Engineer: A lysine on one helix of our target, a bacterial anti-sigma factor antagonist, hydrogen-bonds to the CDR3 backbone of the starting nanobody.

The target is: MEFKLEERSQGDVVVLDVRGNLDVQSAPTLKVRLDSLVNFGHQKIVLNLSDVGFIDSTGVGSLIYAQKIINPIKGGLRIIGITPRNLNVFSVMNLTDVFSIMKTEEAAVGSFHRDDSTVH

The starting nanobody is: QVQLQESGGGLVQAGGSLRLSCAVSGSVSNIDLTDWYRQAPGKQRELVASLDNFGVTKYADSVKGRFTITRDNAKNTVYLQMNSLKPEDTAVYYCHAVSATGNLFDPPAHYWGQGTQVTVSS

Computed backbone of the complex, before any changes:
């Protein structure tokens, strides 16, 4: 499957649609795109992994880098569409608590536009 | 290491066209993303167009349908074709390249050209 990384906007939220595999050959492109988005002021990023066939440790590394560079007070990284196989990769690496994994694009986008504290 | 040289800027009347070139030299392997940015006086630099290694392009909304980014791998040159130019397109245009380093967790390397002036008269 040929790797493709496509960008969409939902207001001030950037949605990146990832297709193909996240591995040694493709992870640099994802890393560079995320770095450039953050460097030029985007702080609310949703990563859609629903068309990702497989993620290796190099792919996970690019996501860790992205999580590190995004200011969590002004935004963050949200992951949607992760397959059970790829979620297991995160689990084996003890990384499920590192990332904000959500069920739908609507939930991920909405998480940036309301206070996560639902009380007072 | 990597050097970027823009050319093709100038003065053009509204409705006209220009093609900017960005020649890439030096250690040119593994450029992962090439962009065009622009900066008008008193404004922040903004992304105009980008092209990644997989051929995926992105454009600012203000230039969609009018500007096209392309690459000639044989010449190591990236182009920005600018059609239907408007006075609002007046800016210094910068070529920008980003390369992932060999280290997984290190920041990518960023390279900038010196810029080329585009002036669109009404």
């Amino acid at each position: 499957m040929e790797f493709k990384l496509e960008e969409r906007s939902q207001g001030d939220v950037v949605v990146l649609d990832v297709r193909g595999n996240l591995d040694v050959q493709s992870a640099p492109t994802l890393k560079v795109r995320l770095d450039s988005l953050v460097n030029f002021g985007h702080q609310k990023i949703v990563l859609n992994l629903s068309d990702v066939g497989f993620i290796d440790s190099t792919g996970v590394g690019s996501l860790i880098y992205a999580q590190k560079i995004i200011n969590p007070i002004k935004g963050g990284l949200r992951i949607i569409g992760i397959t059970p196989r790829n979620l297991n990769v995160f689990s084996v690496m003890n990384l499920t608590d590192v990332f904000s994994i959500m069920k739908t694009e609507e939930a991920a986008v909405g998480s940036f536009h309301r206070d996560d504290s639902t009380v007072h | 290491q990597v050097q970027l040289q823009e050319s093709g800027g100038g003065l053009v009347q509204a409705g006209g066209s220009l093609r900017l070139s960005c020649a890439v030299s030096g250690s040119v392997s593994n450029i992962d993303l090439t962009d065009w940015y622009r900066q008008a006086p008193g404004k922040q630099r903004e992304l105009v167009a980008s092209l990644d290694n997989f051929g995926v392009t992105k454009y600012a909304d203000s230039v969609k349908g009018r500007f096209t980014i392309t690459r000639d791998n044989a010449k190591n040159t990236v182009y920005l074709q600018m059609n239907s130019l408007k006075p609002e397109d007046t800016a210094v245009y910068y070529c920008h390249a980003v390369s992932a380093t060999g280290n997984l967790f290190d920041p990518p390397a960023h390279y900038w050209g010196q810029g080329t002036q585009v002036t669109v008269s009404s």

What else holds them together?

Analyst: Every structure and binding outcome here is a computed prediction, with nothing measured. That lysine is target Lys31. Beside it, target Val32 meets CDR1 and CDR3, while target Thr29 meets CDR2 and target Phe40 rests against the framework. Numbering is sequential along each chain, without an antibody scheme. Swaps are always in the binder, and the partners they touch are the target's. Each mutant is built on, and compared with, the baseline, the best design so far.

Engineer: Binder Asp32 lies against target Val32, and binder Phe54 against Phe3, Ser26 and Thr29. Is binding lost with Asp32His and Phe54Ile?

Analyst: Yes, predicted binding declines. The mutant has no reliable placement, so contacts can't explain the loss or assign it to either swap.

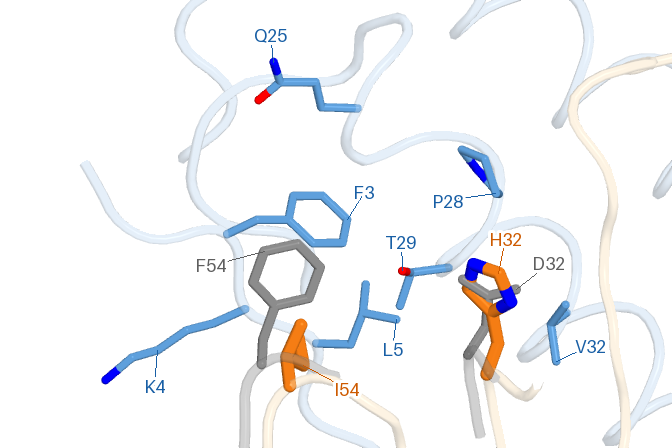
Phe54Ile and Asp32His near target Phe3, Thr29 and Val32, with old side chains gray, new ones orange and target residues blue. The close-ups each come from a single predicted structure, whose polar contacts are dashed; the text follows the consensus of the predictions, so the two can differ.

Engineer: Next, Phe54Ile comes with His110Gly, where the histidine hydrogen-bonds to target Asp35. Should this mutant bind worse than the baseline?

Analyst: Yes, it is predicted to bind worse, again with an uncertain pose. Both mutants remove the ring at 54, which suggests that it matters, though neither isolates it.

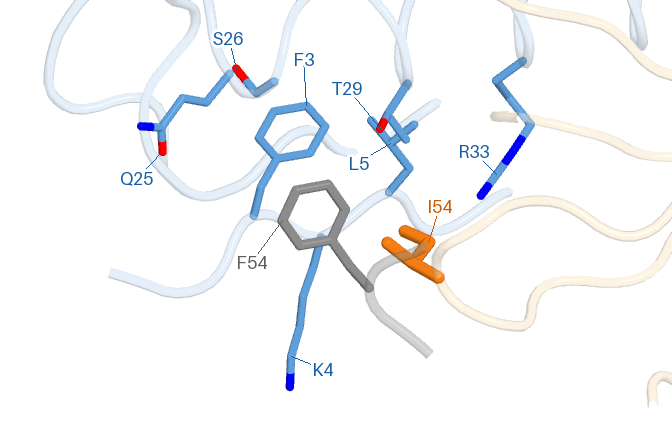
Phe54Ile beside target Phe3, Ser26 and Thr29.

Engineer: I need something at least as good as the baseline. Asp32 touches target Val32, and Thr101 has no steady partner. Does Asp32Lys with Thr101Ile clear that bar?

Analyst: Yes, and it far surpasses it in the prediction, so both swaps enter the baseline. Lys32 lies across target Pro28, Thr29 and Val32, Ile101 grazes Lys31, and binder Asn53 gains a hydrogen bond to Thr29. Lysine's long hydrocarbon stem plausibly suits this helix face better than a short carboxylate, but Ile101 may share the credit.

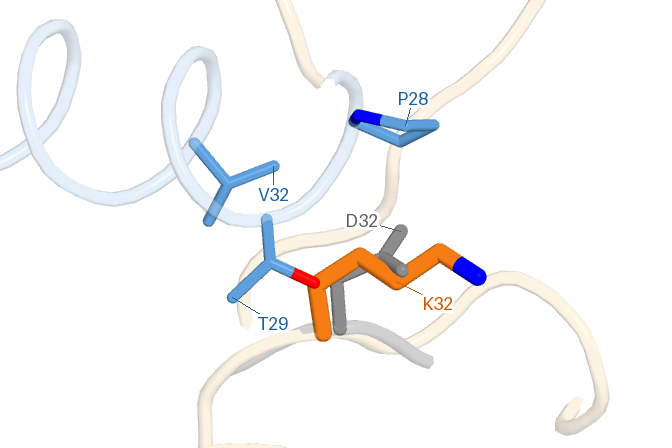
Asp32Lys beside target Pro28, Thr29 and Val32.

Engineer: His96 rests on target Phe40, and Asn103's backbone bonds to Lys31. Do His96Phe and Asn103Asp disrupt association?

Analyst: Yes, modelled association is badly disrupted. Phe96 finds no steady contact, Asp103 only brushes Lys31, and binder Trp112 leaves Phe40. Separate patches are disturbed, and either could account for the loss.

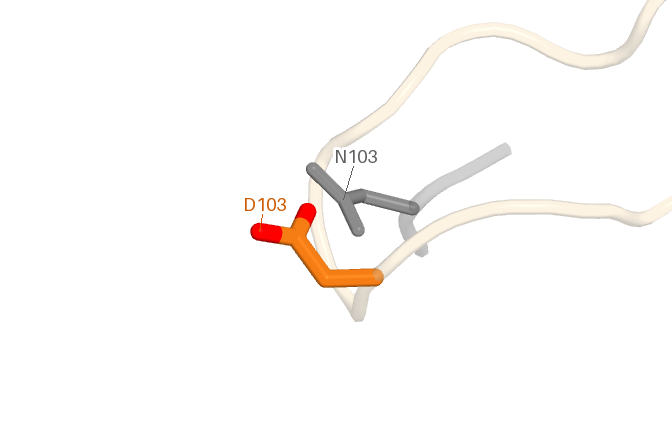
Asn103Asp, with no target residue near enough to draw.

Engineer: In CDR2, Val56 touches target Lys4, and Lys58 forms a salt bridge with Glu7. Say whether Val56Ser with Lys58Ile raises binding.

Analyst: It does, by prediction, and this becomes the baseline. Ser56 hydrogen-bonds to the backbone of Leu5 in a target strand, while Ile58 leans on Glu7 and Arg33. Target Arg33 trades its salt bridge with binder Asp52 for a hydrogen bond with binder Ser50 and contact with binder Leu33. A small hydroxyl probably suits the exposed backbone, and removing a positive charge may help accommodate the arginine.

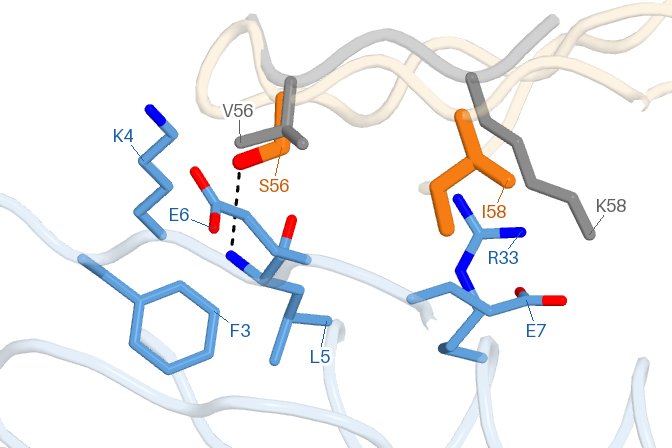
Val56Ser and Lys58Ile near target Lys4, Leu5, Glu7 and Arg33.

Engineer: Ser56 now holds target Leu5. Leu104, in CDR3, touches Gly61 and bonds through its backbone to Lys31. Is binding lost with Ser56Arg and Leu104Ile?

Analyst: Yes, predicted binding falls sharply, and no dependable pose emerges. Arginine may fit poorly where serine sits, but there are no contacts to confirm that.

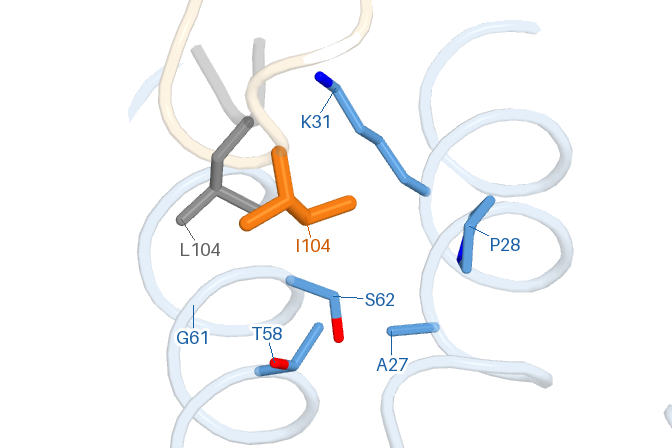
Leu104Ile among target Pro28, Lys31, Thr58 and Gly61.

Engineer: Phe54 covers target Phe3, Ser26 and Thr29, near Ser56's bond to Leu5. Should Phe54Tyr with Ser56Phe bind worse?

Analyst: Yes, it is expected to bind far worse. Tyr54 keeps those contacts and adds a hydrogen bond to the Gln25 backbone. Phe56 touches Leu5 and Glu6 without serine's bond, and binder Ile58 loses Arg33. A bulky ring may unsettle the fit along the strand.

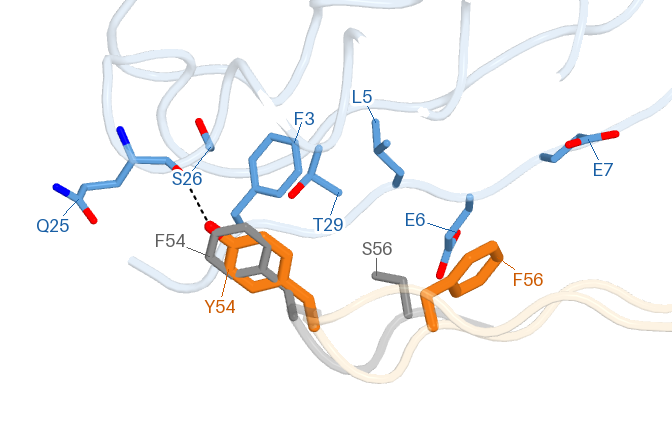
Phe54Tyr and Ser56Phe near target Phe3, Leu5, Glu6 and Gln25.

Engineer: Ala100 skims target Pro28 and Val32. Does Ala100Thr, with Ser56Asp at the Leu5 contact, at least match the baseline?

Analyst: No, its predicted binding falls short. Asp56 keeps the Leu5 bond and adds a salt bridge to Lys4, and Thr100 settles on Pro28. Binder Asn103 loses its backbone bond to Lys31, but the mostly favorable-looking contacts don't clearly explain the decline.

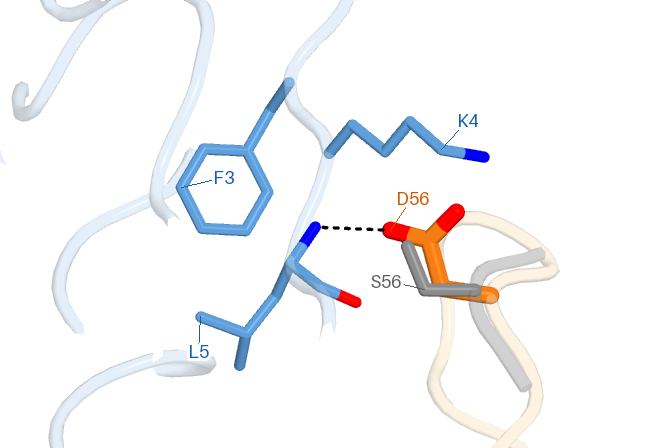
Ser56Asp beside target Phe3, Lys4 and Leu5.

Engineer: Phe54Arg and Leu104Glu put charges where the old side chains meet target Phe3 and Gly61, respectively. Do they disrupt association?

Analyst: Yes, severely in the model, which can't place the mutant with confidence. Burying charges where nonpolar groups sit is often costly, though here that is only an inference.

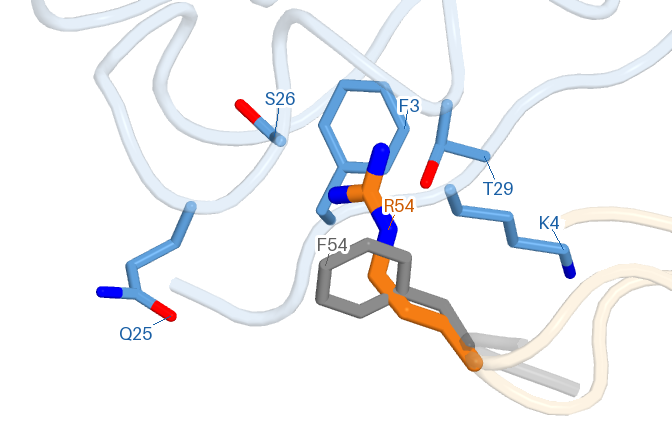
Phe54Arg laid onto the earlier design's pose, near target Phe3, Ser26 and Thr29.

Engineer: Binder Leu33 touches target Val32 and Arg33, and Leu104 meets Lys31 and Gly61. Does Leu33Met with Leu104Ser gain or lose affinity?

Analyst: Neither; predicted affinity is about the same, and the baseline stays. Both new residues keep the old contacts, while binder Phe54 gains Gln25 and binder Lys32 loses Thr29. Methionine seems a fair substitute for leucine, and the backbone bond at 104 apparently needs no large side chain.

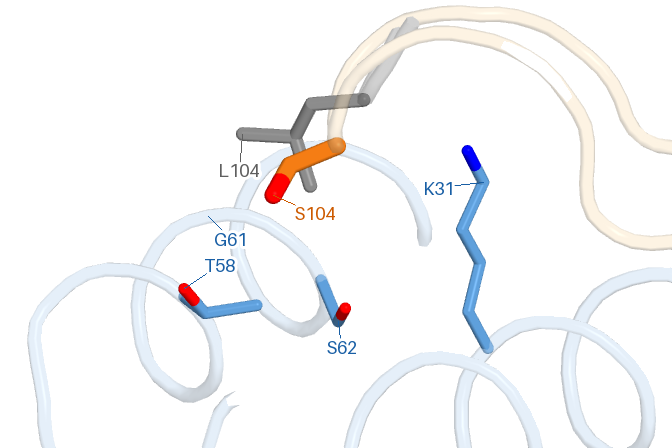
Leu104Ser near target Lys31, Thr58, Gly61 and Ser62.

Engineer: Is binding lost with Leu33Tyr, at that Val32 and Arg33 patch, plus Ser56Leu, at target Leu5?

Analyst: Yes, computed binding drops steeply, and the pose is unresolved. Tyrosine might crowd the helix, and leucine has no hydroxyl for the strand, but neither cause is established.

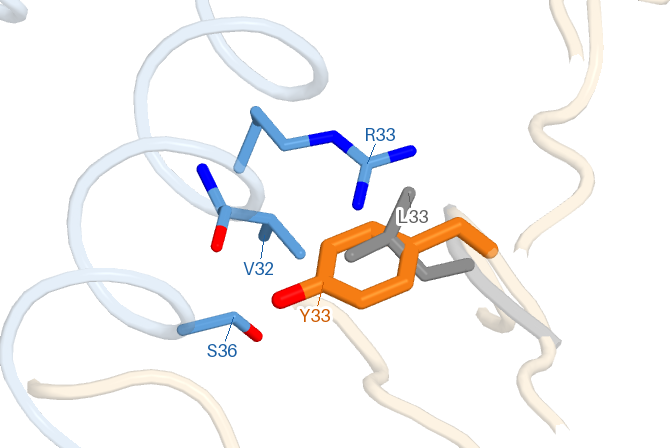
Leu33Tyr laid onto the earlier design's pose, beside target Val32, Arg33 and Ser36.

Engineer: In CDR3, Phe105 touches target Ile64, and Pro108 nestles among Lys31, Val32, Asp35 and Tyr65. Should Phe105Leu with Pro108Met bind worse?

Analyst: Yes, far worse by prediction. Met108 keeps proline's partners and binder Ser56 rests against Leu5, but Leu105 leaves Ile64 and only grazes Lys31. Losing the aromatic ring, proline's stiffness or both may be responsible.

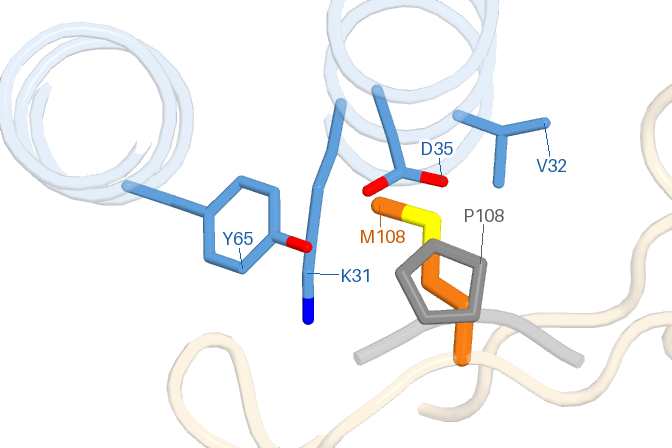
Pro108Met among target Lys31, Val32, Asp35 and Tyr65.

Engineer: Pro108Asn replaces the same proline, and Ser56Ala changes target Leu5's partner. Is that mutant at least as good as the baseline?

Analyst: No, it is predicted to fall far short, with no trustworthy pose to inspect. A looser CDR3 and a missing hydroxyl are both plausible causes.

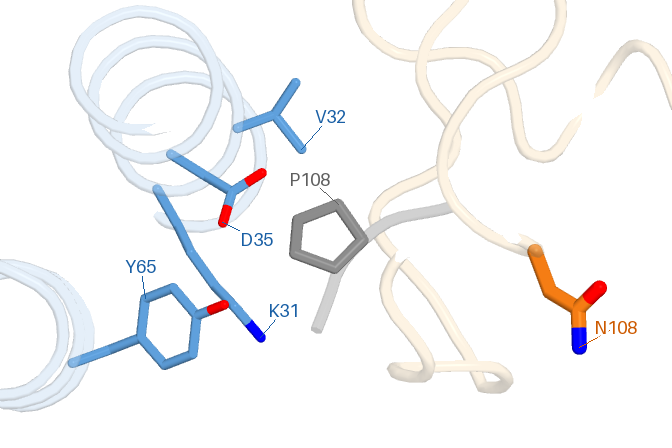
Pro108Asn laid onto the earlier design's pose, among target Lys31, Val32, Asp35 and Tyr65.

Engineer: With Leu33 on target Val32 and Arg33, and Phe105 on Ile64, do Leu33Asn and Phe105Tyr disrupt association?

Analyst: Yes, predicted association is greatly weakened. Asn33 scarcely reaches leucine's partners, and Tyr105 touches Gly61 in place of Ile64. Both swaps add polarity where nonpolar packing is probably preferred.

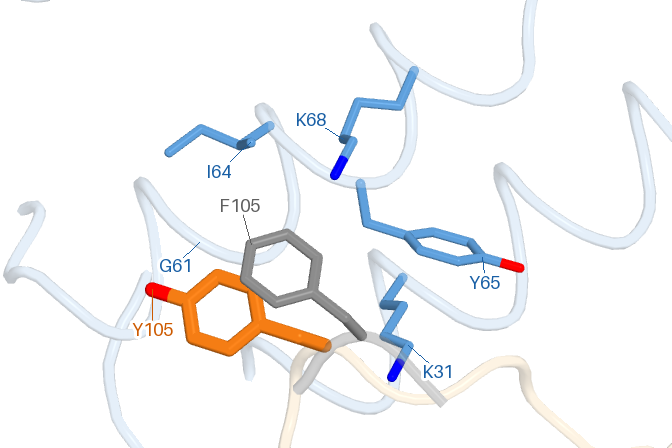
Phe105Tyr near target Gly61, Ile64 and Tyr65.

Engineer: Asn53 hydrogen-bonds to target Thr29, and Leu104 meets Lys31 and Gly61. Say whether Asn53Leu with Leu104Phe raises binding.

Analyst: It doesn't; it lowers predicted binding a great deal. Phe104 simply keeps leucine's contacts, whereas Leu53 loses the hydrogen bond and hardly reaches Thr29. That makes position 53 the likelier cause.

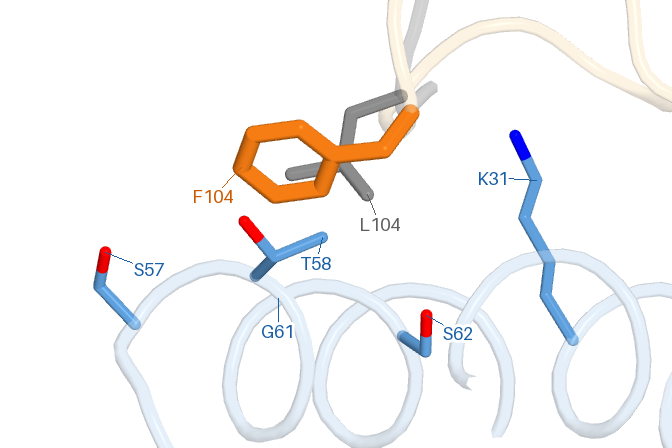
Leu104Phe near target Lys31, Thr58 and Gly61.

Engineer: Binder Lys32 spans target Pro28, Thr29 and Val32. Does Lys32Leu, with Leu104Pro at the Lys31 and Gly61 contact, gain or lose affinity?

Analyst: It loses heavily in predicted affinity. Leu32 misses Thr29, and Pro104 keeps its backbone bond but leaves Gly61. Binder Asn103 and Pro108 both lose Lys31, suggesting that the added proline reshapes the loop.

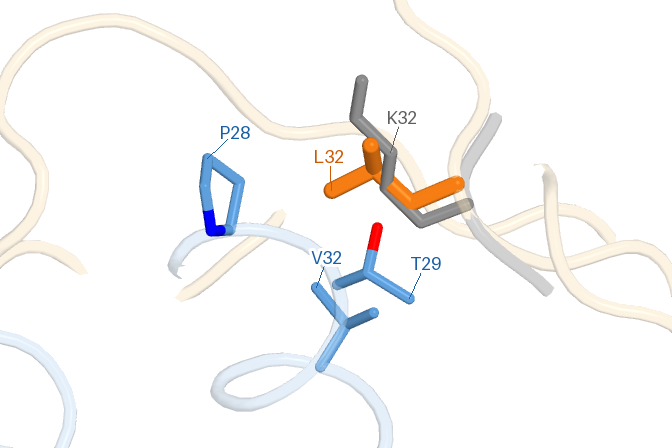
Lys32Leu beside target Pro28, Thr29 and Val32.

Engineer: His110 bonds to target Asp35 and touches Asn39, while Leu104 still meets Lys31 and Gly61. Is binding lost with Leu104Phe and His110Tyr?

Analyst: No, predicted binding is gained, and both swaps join the baseline. Tyr110 keeps the Asp35 bond, adds bonds to the backbone of Asp35 and Ser36, and lies against Ser36, Asn39 and Phe40. Phe104 retains its backbone bond and now fits among Ala27, Pro28, Lys31, Thr58, Gly61 and Ser62, although binder Asn103 and Pro108 lose Lys31. Phe104 makes no such spread alongside Asn53Leu, so its fit between the helices seems to depend on the accompanying swap.

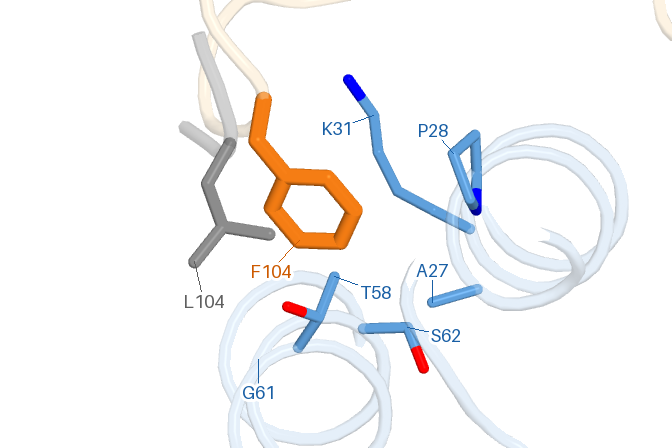
Leu104Phe among target Ala27, Pro28, Lys31, Thr58, Gly61 and Ser62.

Engineer: Phe54 still covers target Phe3, Ser26 and Thr29, and Asp106's backbone bonds to Lys31. Should Phe54Tyr with Asp106Ile bind worse than this baseline?

Analyst: Yes, it is modelled to bind worse. Tyr54 again bonds to the Gln25 backbone, and Ile106 keeps the Lys31 bond. Binder Pro108 gains Lys31 and Tyr65, and Tyr110 leans on Asp35, but Phe104 stops packing against Lys31 and Ser62, as does Ser56 against Leu5. Removing a negative charge near the target lysine may hurt, though these mixed changes leave the cause open.

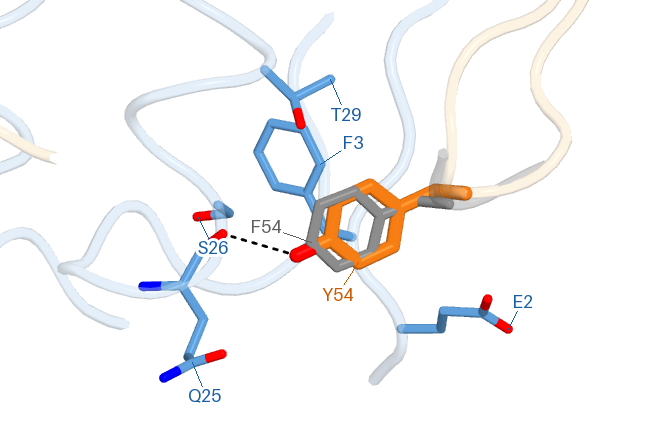
Phe54Tyr near target Phe3, Gln25, Ser26 and Thr29.

Engineer: Which design comes out best overall?

Analyst: The one carrying Asp32Lys, Val56Ser, Lys58Ile, Thr101Ile, Leu104Phe and His110Tyr. It is predicted to bind far better than the start, with a confidently modelled interface.

Its sequence is: QVQLQESGGGLVQAGGSLRLSCAVSGSVSNIKLTDWYRQAPGKQRELVASLDNFGSTIYADSVKGRFTITRDNAKNTVYLQMNSLKPEDTAVYYCHAVSAIGNFFDPPAYYWGQGTQVTVSS

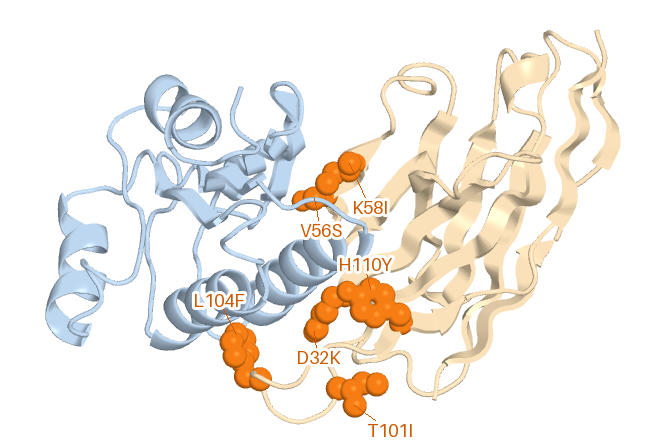
The whole final complex, with the target pale blue, the binder pale orange and side chains that differ from the start as orange spheres.

Engineer: What does this target want from a binder?

Analyst: Because the swaps come in pairs, individual preferences are inferences. Along the helix bearing target Thr29 and Val32, the predictions favor a long lysine at binder position 32, leucine or methionine at 33, and a hydrogen-bonding asparagine at 53. Toward the target strand, they favor phenylalanine at 54, serine's small hydroxyl at 56 and nonpolar isoleucine at 58.

In CDR3, they favor backbone bonds from 104 and 106 to target Lys31, phenylalanine at 105 and proline at 108. They also favor Phe104 between the helices together with Tyr110 reaching target Asp35 and Phe40, while binder Tyr37, His96 and Trp112 surround that phenylalanine.

The predictions argue against replacing Phe54, Ser56 or Pro108, and against disturbing the Phe40 patch. An added hydrogen bond or salt bridge is no guarantee, since several mutants gain one and are still predicted to bind worse.